Scientist: The target is the beta subunit of a C-deglycosylation enzyme from Actinomycetes: MFRERIIVDDSLAVTPDGYELAVRLPWYRALPVSAIEQLEVTLDGARAPDDAITFEVNGRARTLAEARGDWDDVWYVLDDALVRVAAPAPGPAGGTHELQVVLGVRIPYLPVAGKPLLMTERCTKTMPAKETAA

The starting binder is a nanobody, numbered sequentially along its chain: EVQLVESGGGLVQTGDSLRLSCAASGSISSYFELAWFRQAPGKQRELVARVFNDGTTQYADFAKVRFTISRDTAKQTVYLQMSSLRPEDTAVYYCAVRDEFRPYWGQGTQVTVSS

In silico complex, binder last:
Amino acid sequence: MFRERIIVDDSLAVTPDGYELAVRLPWYRALPVSAIEQLEVTLDGARAPDDAITFEVNGRARTLAEARGDWDDVWYVLDDALVRVAAPAPGPAGGTHELQVVLGVRIPYLPVAGKPLLMTERCTKTMPAKETAA
Amino acid sequence: EVQLVESGGGLVQTGDSLRLSCAASGSISSYFELAWFRQAPGKQRELVARVFNDGTTQYADFAKVRFTISRDTAKQTVYLQMSSLRPEDTAVYYCAVRDEFRPYWGQGTQVTVSS
């Protein structure tokens, strides 16, 4: 149930450098941005390289490597994260495409053997690609 | 509130080793994660290494071979052993700990690596 909201419906859009989508935290409480251990994006079977992904909440874009050190920032459950991918865009706008996101997050208040529990969830949706405003 | 005091920074030459220490005012076993961060002028603070309460460690890619995080729970101290230092390691190094609610930060210690 929570995993279905990872991908925000109809959020896939073409950008000059690739594509973007909106992602939501699949949890019932806010988590620190540094809780993100894994964020994978696959478009039409093509998995984006980790270094092609940026993640934006609270008006600040960051790479996955930078997010690990971002101990002071928080991702709220009702906030869309803007995920931008510098990789081959989908075909012409208007077609339908398959998005898959794998999101692994640590839950700081649920320790298991002295380490926060790692929760990994997968979401797959199909949707059209739209063009972003310039 | 825990207080963290870093020490051991200074001016060193390329290729040198240096050990940073972080003395905590309370029990470091009360925290789920202990970490070292660094911040170079004009850059964002970045994670160097962290250790979980079970002893498991993780390192940034630049640190994996050259740096070692450790702790001494009897002395309430966290260490960062740095070797093969390079000019790009020049930064203020911060000790940090976190419980389930928030991080706690030290004041930082300067490391400067000259050619």
């Amino acid at each position: 149930m929570f995993r279905e909201r990872i991908i925000v419906d109809d959020s896939l859009a073409v950008t000059p450098d690739g594509y973007e989508l909106a992602v939501r935290l699949p949890w019932y409480r806010a988590l620190p941005v540094s809780a993100i251990e894994q964020l994978e994006v696959t478009l039409d079977g093509a998995r984006a390289p980790d270094d092609a992904i940026t993640f934006e909440v609270n008006g600040r874009a960051r790479t996955l490597a930078e997010a690990r050190g971002d101990w002071d920032d928080v991702w709220y459950v009702l906030d869309d994260a803007l995920v931008r991918v510098a990789a081959p865009a989908p075909g012409p706008a208007g077609g339908t495409h398959e998005l898959q996101v794998v999101l692994g997050v640590r839950i700081p208040y649920l320790p298991v053997a002295g380490k926060p529990l790692l929760m990994t969830e997968r979401c797959t949706k199909t949707m059209p690609a739209k063009e972003t405003a310039a | 509130e825990v207080q963290l005091v870093e020490s051991g920074g200074g001016l060193v030459q390329t290729g040198d080793s240096l050990r940073l220490s972080c003395a905590a005012s309370g029990s470091i076993s009360s925290y789920f994660e202990l970490a070292w961060f660094r911040q170079a002028p004009g850059k964002q603070r970045e994670l160097v290494a962290r250790v979980f309460n079970d002893g498991t460690t993780q390192y940034a890619d630049f640190a994996k071979v050259r740096f070692t995080i450790s702790r001494d729970t009897a002395k309430q101290t966290v260490y960062l052993q740095m070797s093969s230092l390079r000019p790009e390691d020049t930064a203020v190094y911060y000790c940090a700990v976190r419980d389930e609610f928030r991080p706690y930060w030290g004041q930082g210690t300067q490391v400067t690596v000259s050619s």

Colleague: Every structure and binding outcome here comes from computation, not measurement.

Scientist: Does L to S at binder position 34 bring about stronger binding than the starting design's?

Colleague: No, predicted binding is about the same, so the start remains the parent, the design we build on. Neither side chain at this CDR1 position touches the target steadily. Elsewhere, binder F32 gains packing against target Y109, while binder R98 loses its hydrogen bond to target S34.

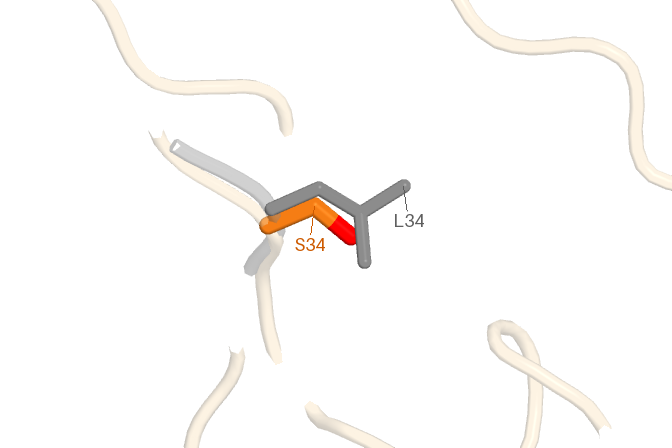
L to S at position 34, old side chain gray and new orange, with no target residue (blue in other close-ups) near enough to draw. Each close-up shows one of several predicted models, with close polar atoms joined by dashes; only those that persist from model to model count as bonds in the text.

Scientist: Does the design with F to L at position 32 bind more tightly than the parent?

Colleague: No, about as tightly in the prediction, so the parent stays. In CDR1, phenylalanine rests against target P108, whereas leucine only grazes target P108, P111, G114 and P116. The aromatic ring seems dispensable here.

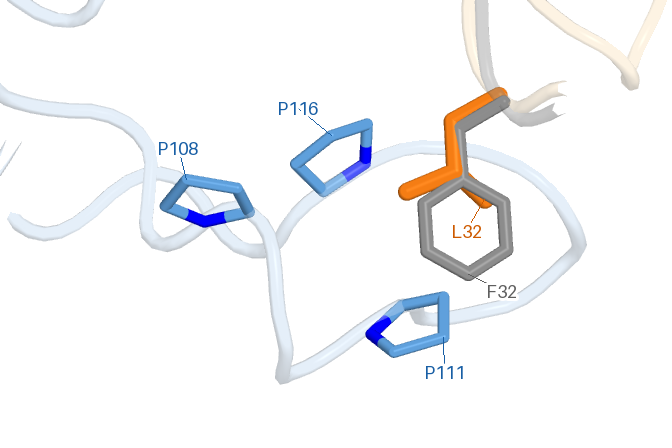
F to L at position 32, with target P108, P111 and P116.

Scientist: If E to V at position 33 and E to Q at position 100 were the only differences, would binding remain the same?

Colleague: No, it is predicted to decrease sharply. In the parent, E33 in CDR1 lies against target W71, and E100 in CDR3 against target Y109. The new design cannot be placed reliably. Both substitutions remove a negative charge, and their effects cannot be separated.

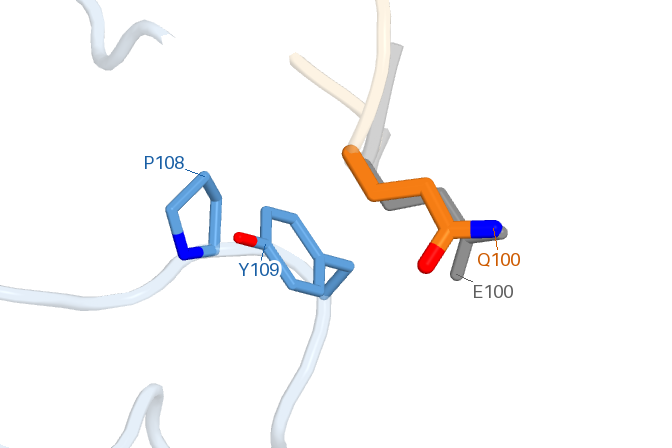
E to Q at position 100, with target P108 and Y109.

Scientist: With T to D at position 56 and P to W at position 103, is binding tightened or loosened?

Colleague: Greatly loosened, by the look of the prediction. Binder T56 in CDR2 meets target K115, and P103 in CDR3 meets target W71. The new contacts are uncertain. A bulky tryptophan might crowd W71, though the aspartate could also be responsible.

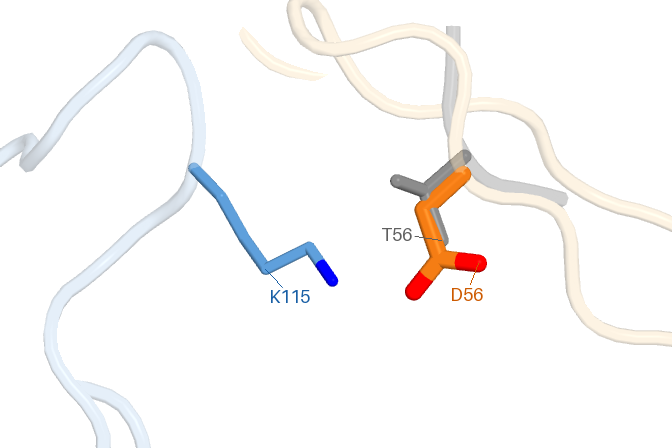
T to D at position 56, laid onto the parent's pose beside target K115.

Scientist: Do F to H at position 52 and V to M at position 97 bring about stronger binding?

Colleague: No, predicted binding weakens. Binder F52 in CDR2 sits against target K115 and P116, while V97 in CDR3 just brushes target W71. No dependable arrangement emerges afterwards. The more polar histidine may suit that patch less well, but methionine's part is unknown.

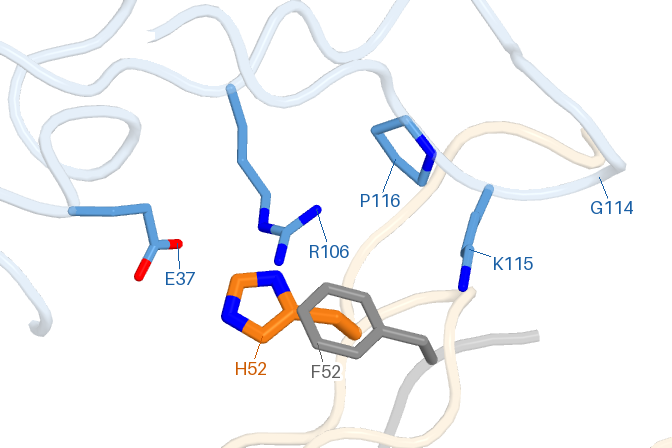
F to H at position 52, with target E37, R106, G114, K115 and P116.

Scientist: Does the design with R to I at position 50 and R to Y at position 98 bind more tightly?

Colleague: No, it is predicted to bind far less tightly. Binder R50 in CDR2 forms a salt bridge with target E37. R98 in CDR3 lies against target W71 and hydrogen-bonds to its backbone and to target S34. The new pose is unresolved, but isoleucine cannot form a salt bridge, and tyrosine lacks arginine's flexibility; either could matter.

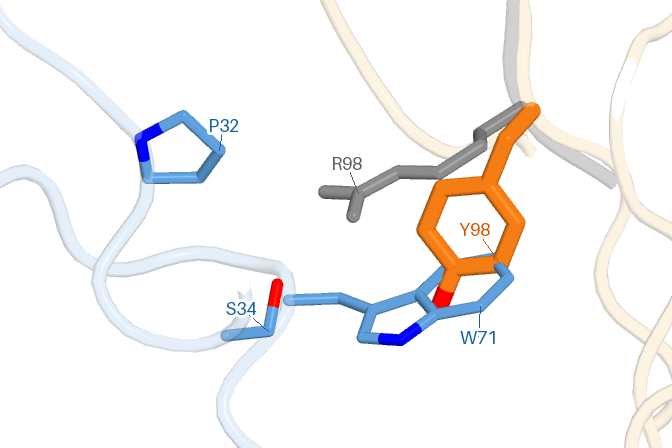
R to Y at position 98, laid onto the parent's pose with target P32, S34 and W71.

Scientist: If only F to L at position 52 and N to R at position 53 were introduced, would binding remain the same?

Colleague: No, it is expected to decrease. Beside F52's contact with target K115 and P116, binder N53 nestles against target G114, joined by a hydrogen bond between their backbones. Different side chains might disturb that close fit, though the new complex is too uncertain to tell.

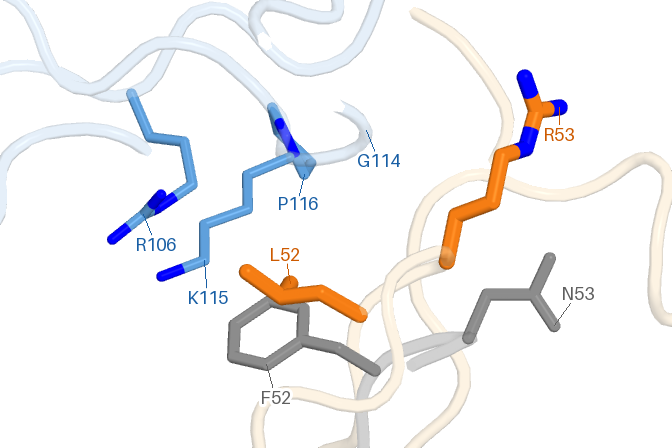
F to L at position 52 and N to R at position 53, with target R106, G114, K115 and P116.

Scientist: With F to G at position 32 and R to F at position 98, is binding tightened or loosened?

Colleague: Much loosened in the prediction, with no trustworthy placement. Glycine has no side chain to offer target P108, and phenylalanine cannot reproduce arginine's hydrogen bonds to target S34 and W71. Either loss may contribute.

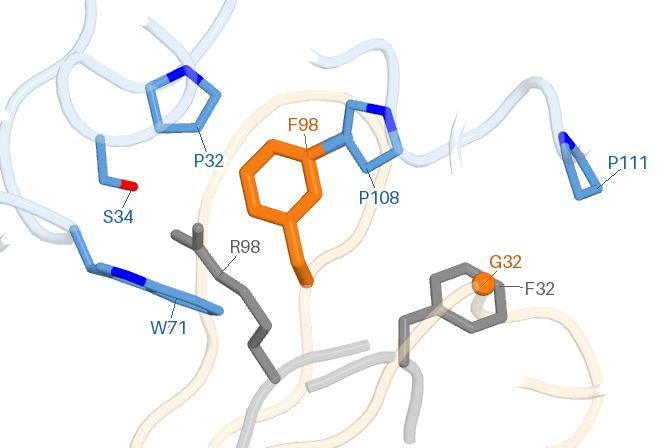
R to F at position 98 and F to G at position 32, with target P32, S34, W71, P108 and P111.

Scientist: Does V to Y at position 97 bring about stronger binding?

Colleague: Yes, stronger binding is predicted, and this design becomes the parent. Like valine, tyrosine only brushes target W71, so its own contacts do not explain the gain. Binder Y31 now settles against target P111 and G114, while binder T56 loses its packing with target K115, and R98 its bond to target W71's backbone. The effect may be indirect, through loop positioning.

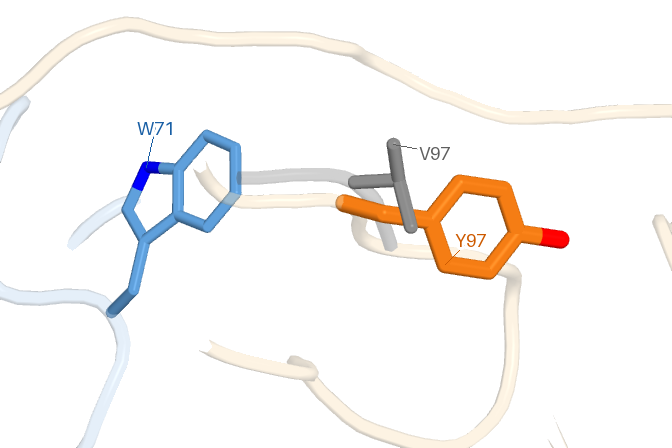
V to Y at position 97, with target W71.

Scientist: Does the design with D to Y at position 54 and R to I at position 98 bind more tightly than this parent?

Colleague: No, far less tightly, as modelled. Binder D54 in CDR2 skims target A113, G114 and K115, while R98 still engages target S34 and W71. The replacements' contacts cannot be established. Every design replacing R98 has fared badly, but always with a second substitution.

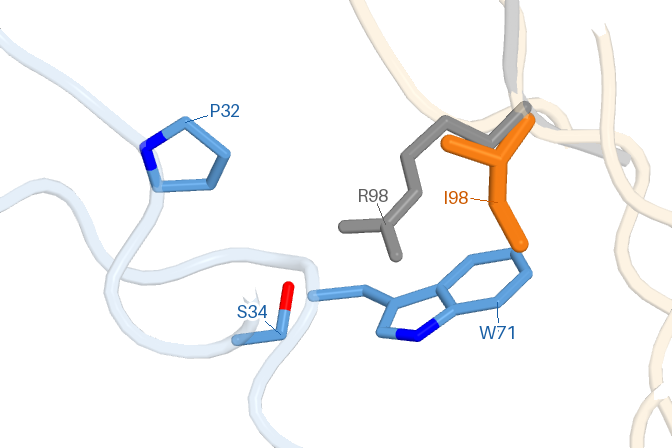
R to I at position 98, laid onto the parent's pose with target P32, S34 and W71.

Scientist: If Y to D at position 31 and D to Y at position 54 were the only differences, would binding remain the same?

Colleague: No, predicted binding falls steeply, and the binder finds no convincing position. In the parent, Y31 in CDR1 covers target P111, G114, K115 and P116. A small, charged aspartate probably replaces that broad ring poorly, but position 54 could equally be responsible.

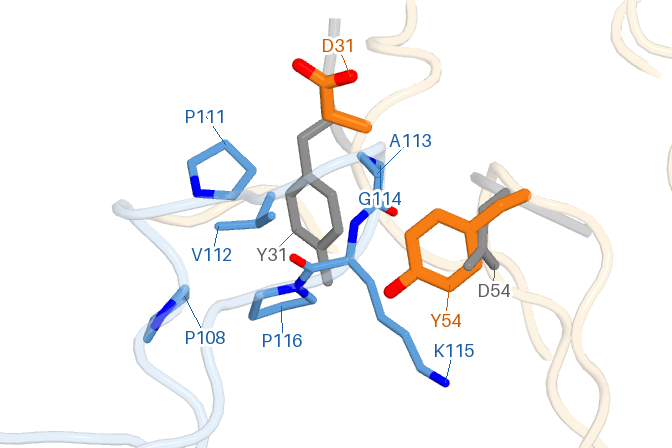
D to Y at position 54 and Y to D at position 31, laid onto the parent's pose with target P108 and P111 through P116.

Scientist: With D to L at position 54 alone, is binding tightened or loosened?

Colleague: Greatly loosened, according to the prediction, so this position matters despite aspartate's light contacts. Leucine's placement is unclear. Aspartate's charge may complement target K115, or its small polar side chain may support the CDR2 turn. Both ideas also fit the designs with tyrosine here.

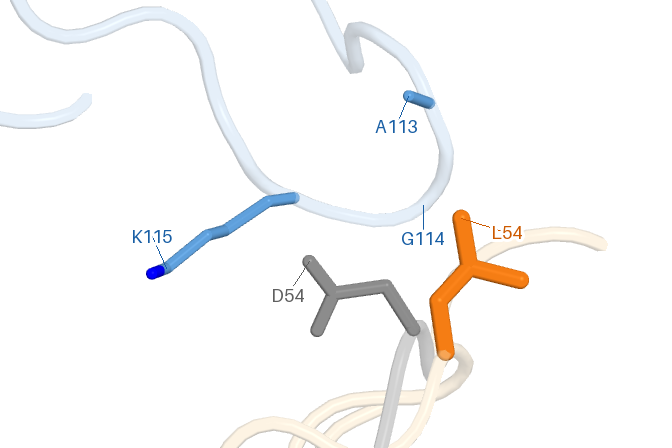
D to L at position 54, laid onto the parent's pose with target A113, G114 and K115.

Scientist: Do L to S at position 34 and T to A at position 57 bring about stronger binding?

Colleague: Yes, predicted binding strengthens, and both are carried forward. The serine just reaches target W71, while position 57 in CDR2 has no lasting contact before or after. Binder F32 gains packing with target P108 and P116, and D54 with target K115, as Y31 loses it with target P111 and G114. Serine alone was neutral in a different parent, so alanine cannot take sole credit.

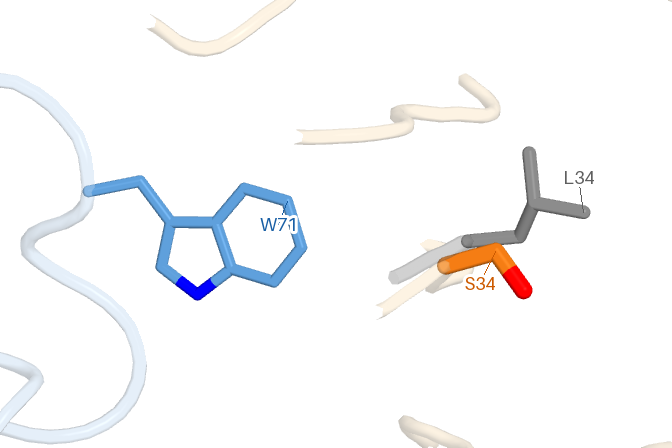
L to S at position 34, with target W71.

Scientist: Does the design with E to M at position 33 and Y to V at position 97 bind more tightly?

Colleague: Yes, more tightly in the prediction, making it the parent. Methionine keeps glutamate's contact with target W71 and adds target S34; the restored valine, like tyrosine, hardly meets W71. Binder R50 gains packing with target R68 and hydrogen bonds to the backbones of target S34 and R68. Binder D54 loses a salt bridge to target K115, and R98 its bond to target S34. A flexible, nonpolar methionine plausibly suits the tryptophan surface, though neither substitution is isolated here.

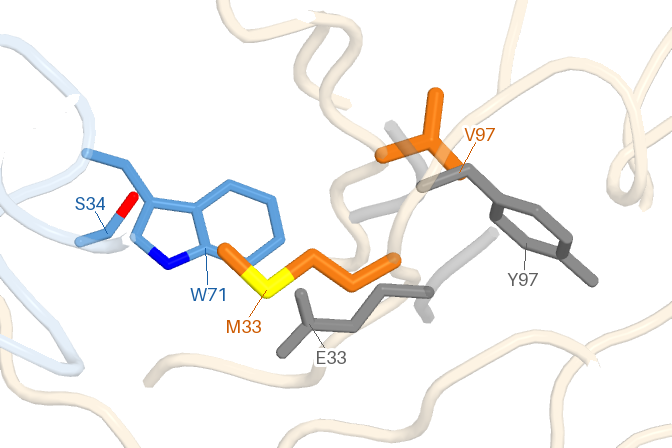
E to M at position 33 and Y to V at position 97, with target S34 and W71.

Scientist: If R to G at position 50 and F to Y at position 52 were the only differences, would binding remain the same?

Colleague: No, it is predicted to decrease. Glycine gives up arginine's salt bridge to target E37 and its bonds to the target backbone. Tyrosine keeps phenylalanine's packing with target K115 and P116, but not R106. Binder L47 also loses its packing with target G69, and Q58 its hydrogen bond to target E37. Losing arginine is a plausible cause, though tyrosine may contribute.

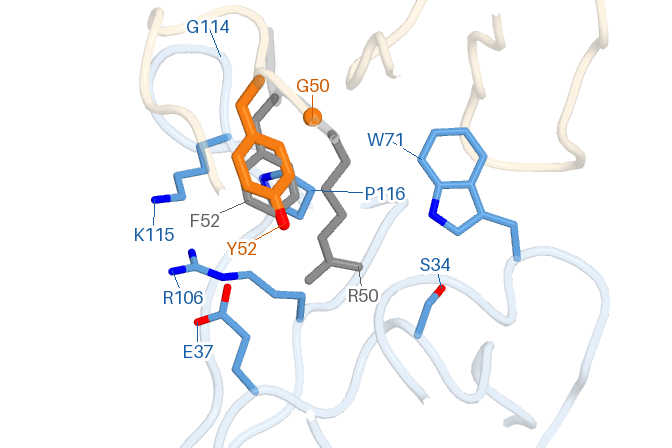
F to Y at position 52 and R to G at position 50, with target residues including S34, E37, R106, K115 and P116.

Scientist: With R to G at position 50 and V to H at position 97, is binding tightened or loosened?

Colleague: Severely loosened, judging by the prediction. The same contacts of binder R50, L47 and Q58 disappear. Histidine, like valine, only grazes target W71, so the contacts do not explain why this drop is larger.

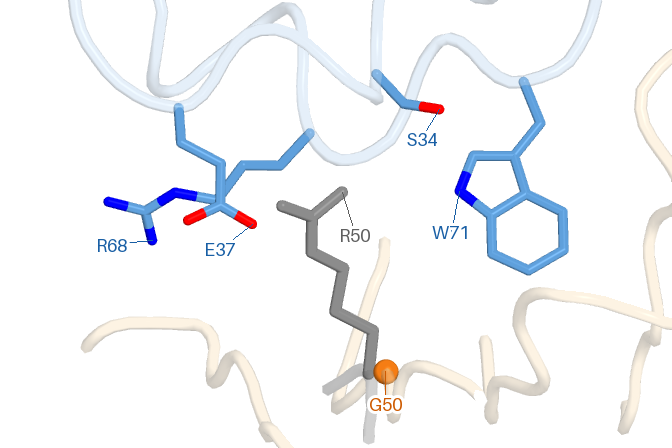
R to G at position 50, with target S34, E37, R68 and W71.

Scientist: Which design is best overall?

Colleague: The one with E to M at position 33, L to S at position 34 and T to A at position 57, with valine back at 97. It is predicted to bind far better than the start, through a confidently modelled interface: EVQLVESGGGLVQTGDSLRLSCAASGSISSYFMSAWFRQAPGKQRELVARVFNDGTAQYADFAKVRFTISRDTAKQTVYLQMSSLRPEDTAVYYCAVRDEFRPYWGQGTQVTVSS

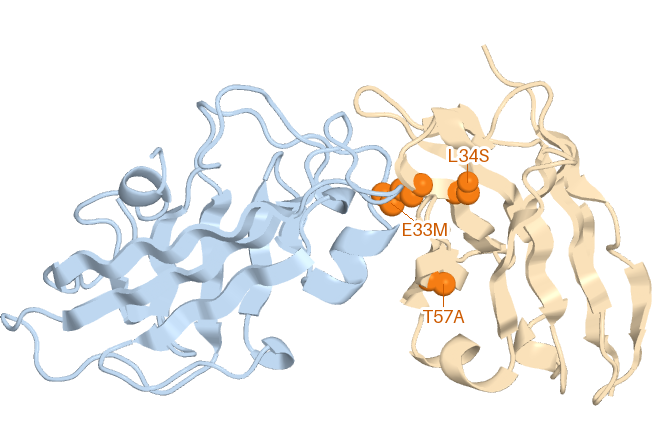
The final complex, target pale blue and binder pale orange, with side chains that differ from the start as orange spheres.

Scientist: What does this target want from a binder?

Colleague: The predictions favor surrounding target W71 with mostly nonpolar side chains: binder M33, A35, F37, A96 and P103, plus the long R98. Along the target's proline-rich loop, they favor hydrophobic residues at binder 32 and 52, with binder N53 and D54 bonding backbone to backbone with target G114. Complementary charges complete the interface: binder R50 with target E37, binder R45 with target D72, and binder E100 with target R29.

They argue against a large hydrophobic residue at binder 54. On the weaker evidence of paired substitutions, they also favor keeping phenylalanine at 52 and avoiding the loss of either arginine at 50 or 98.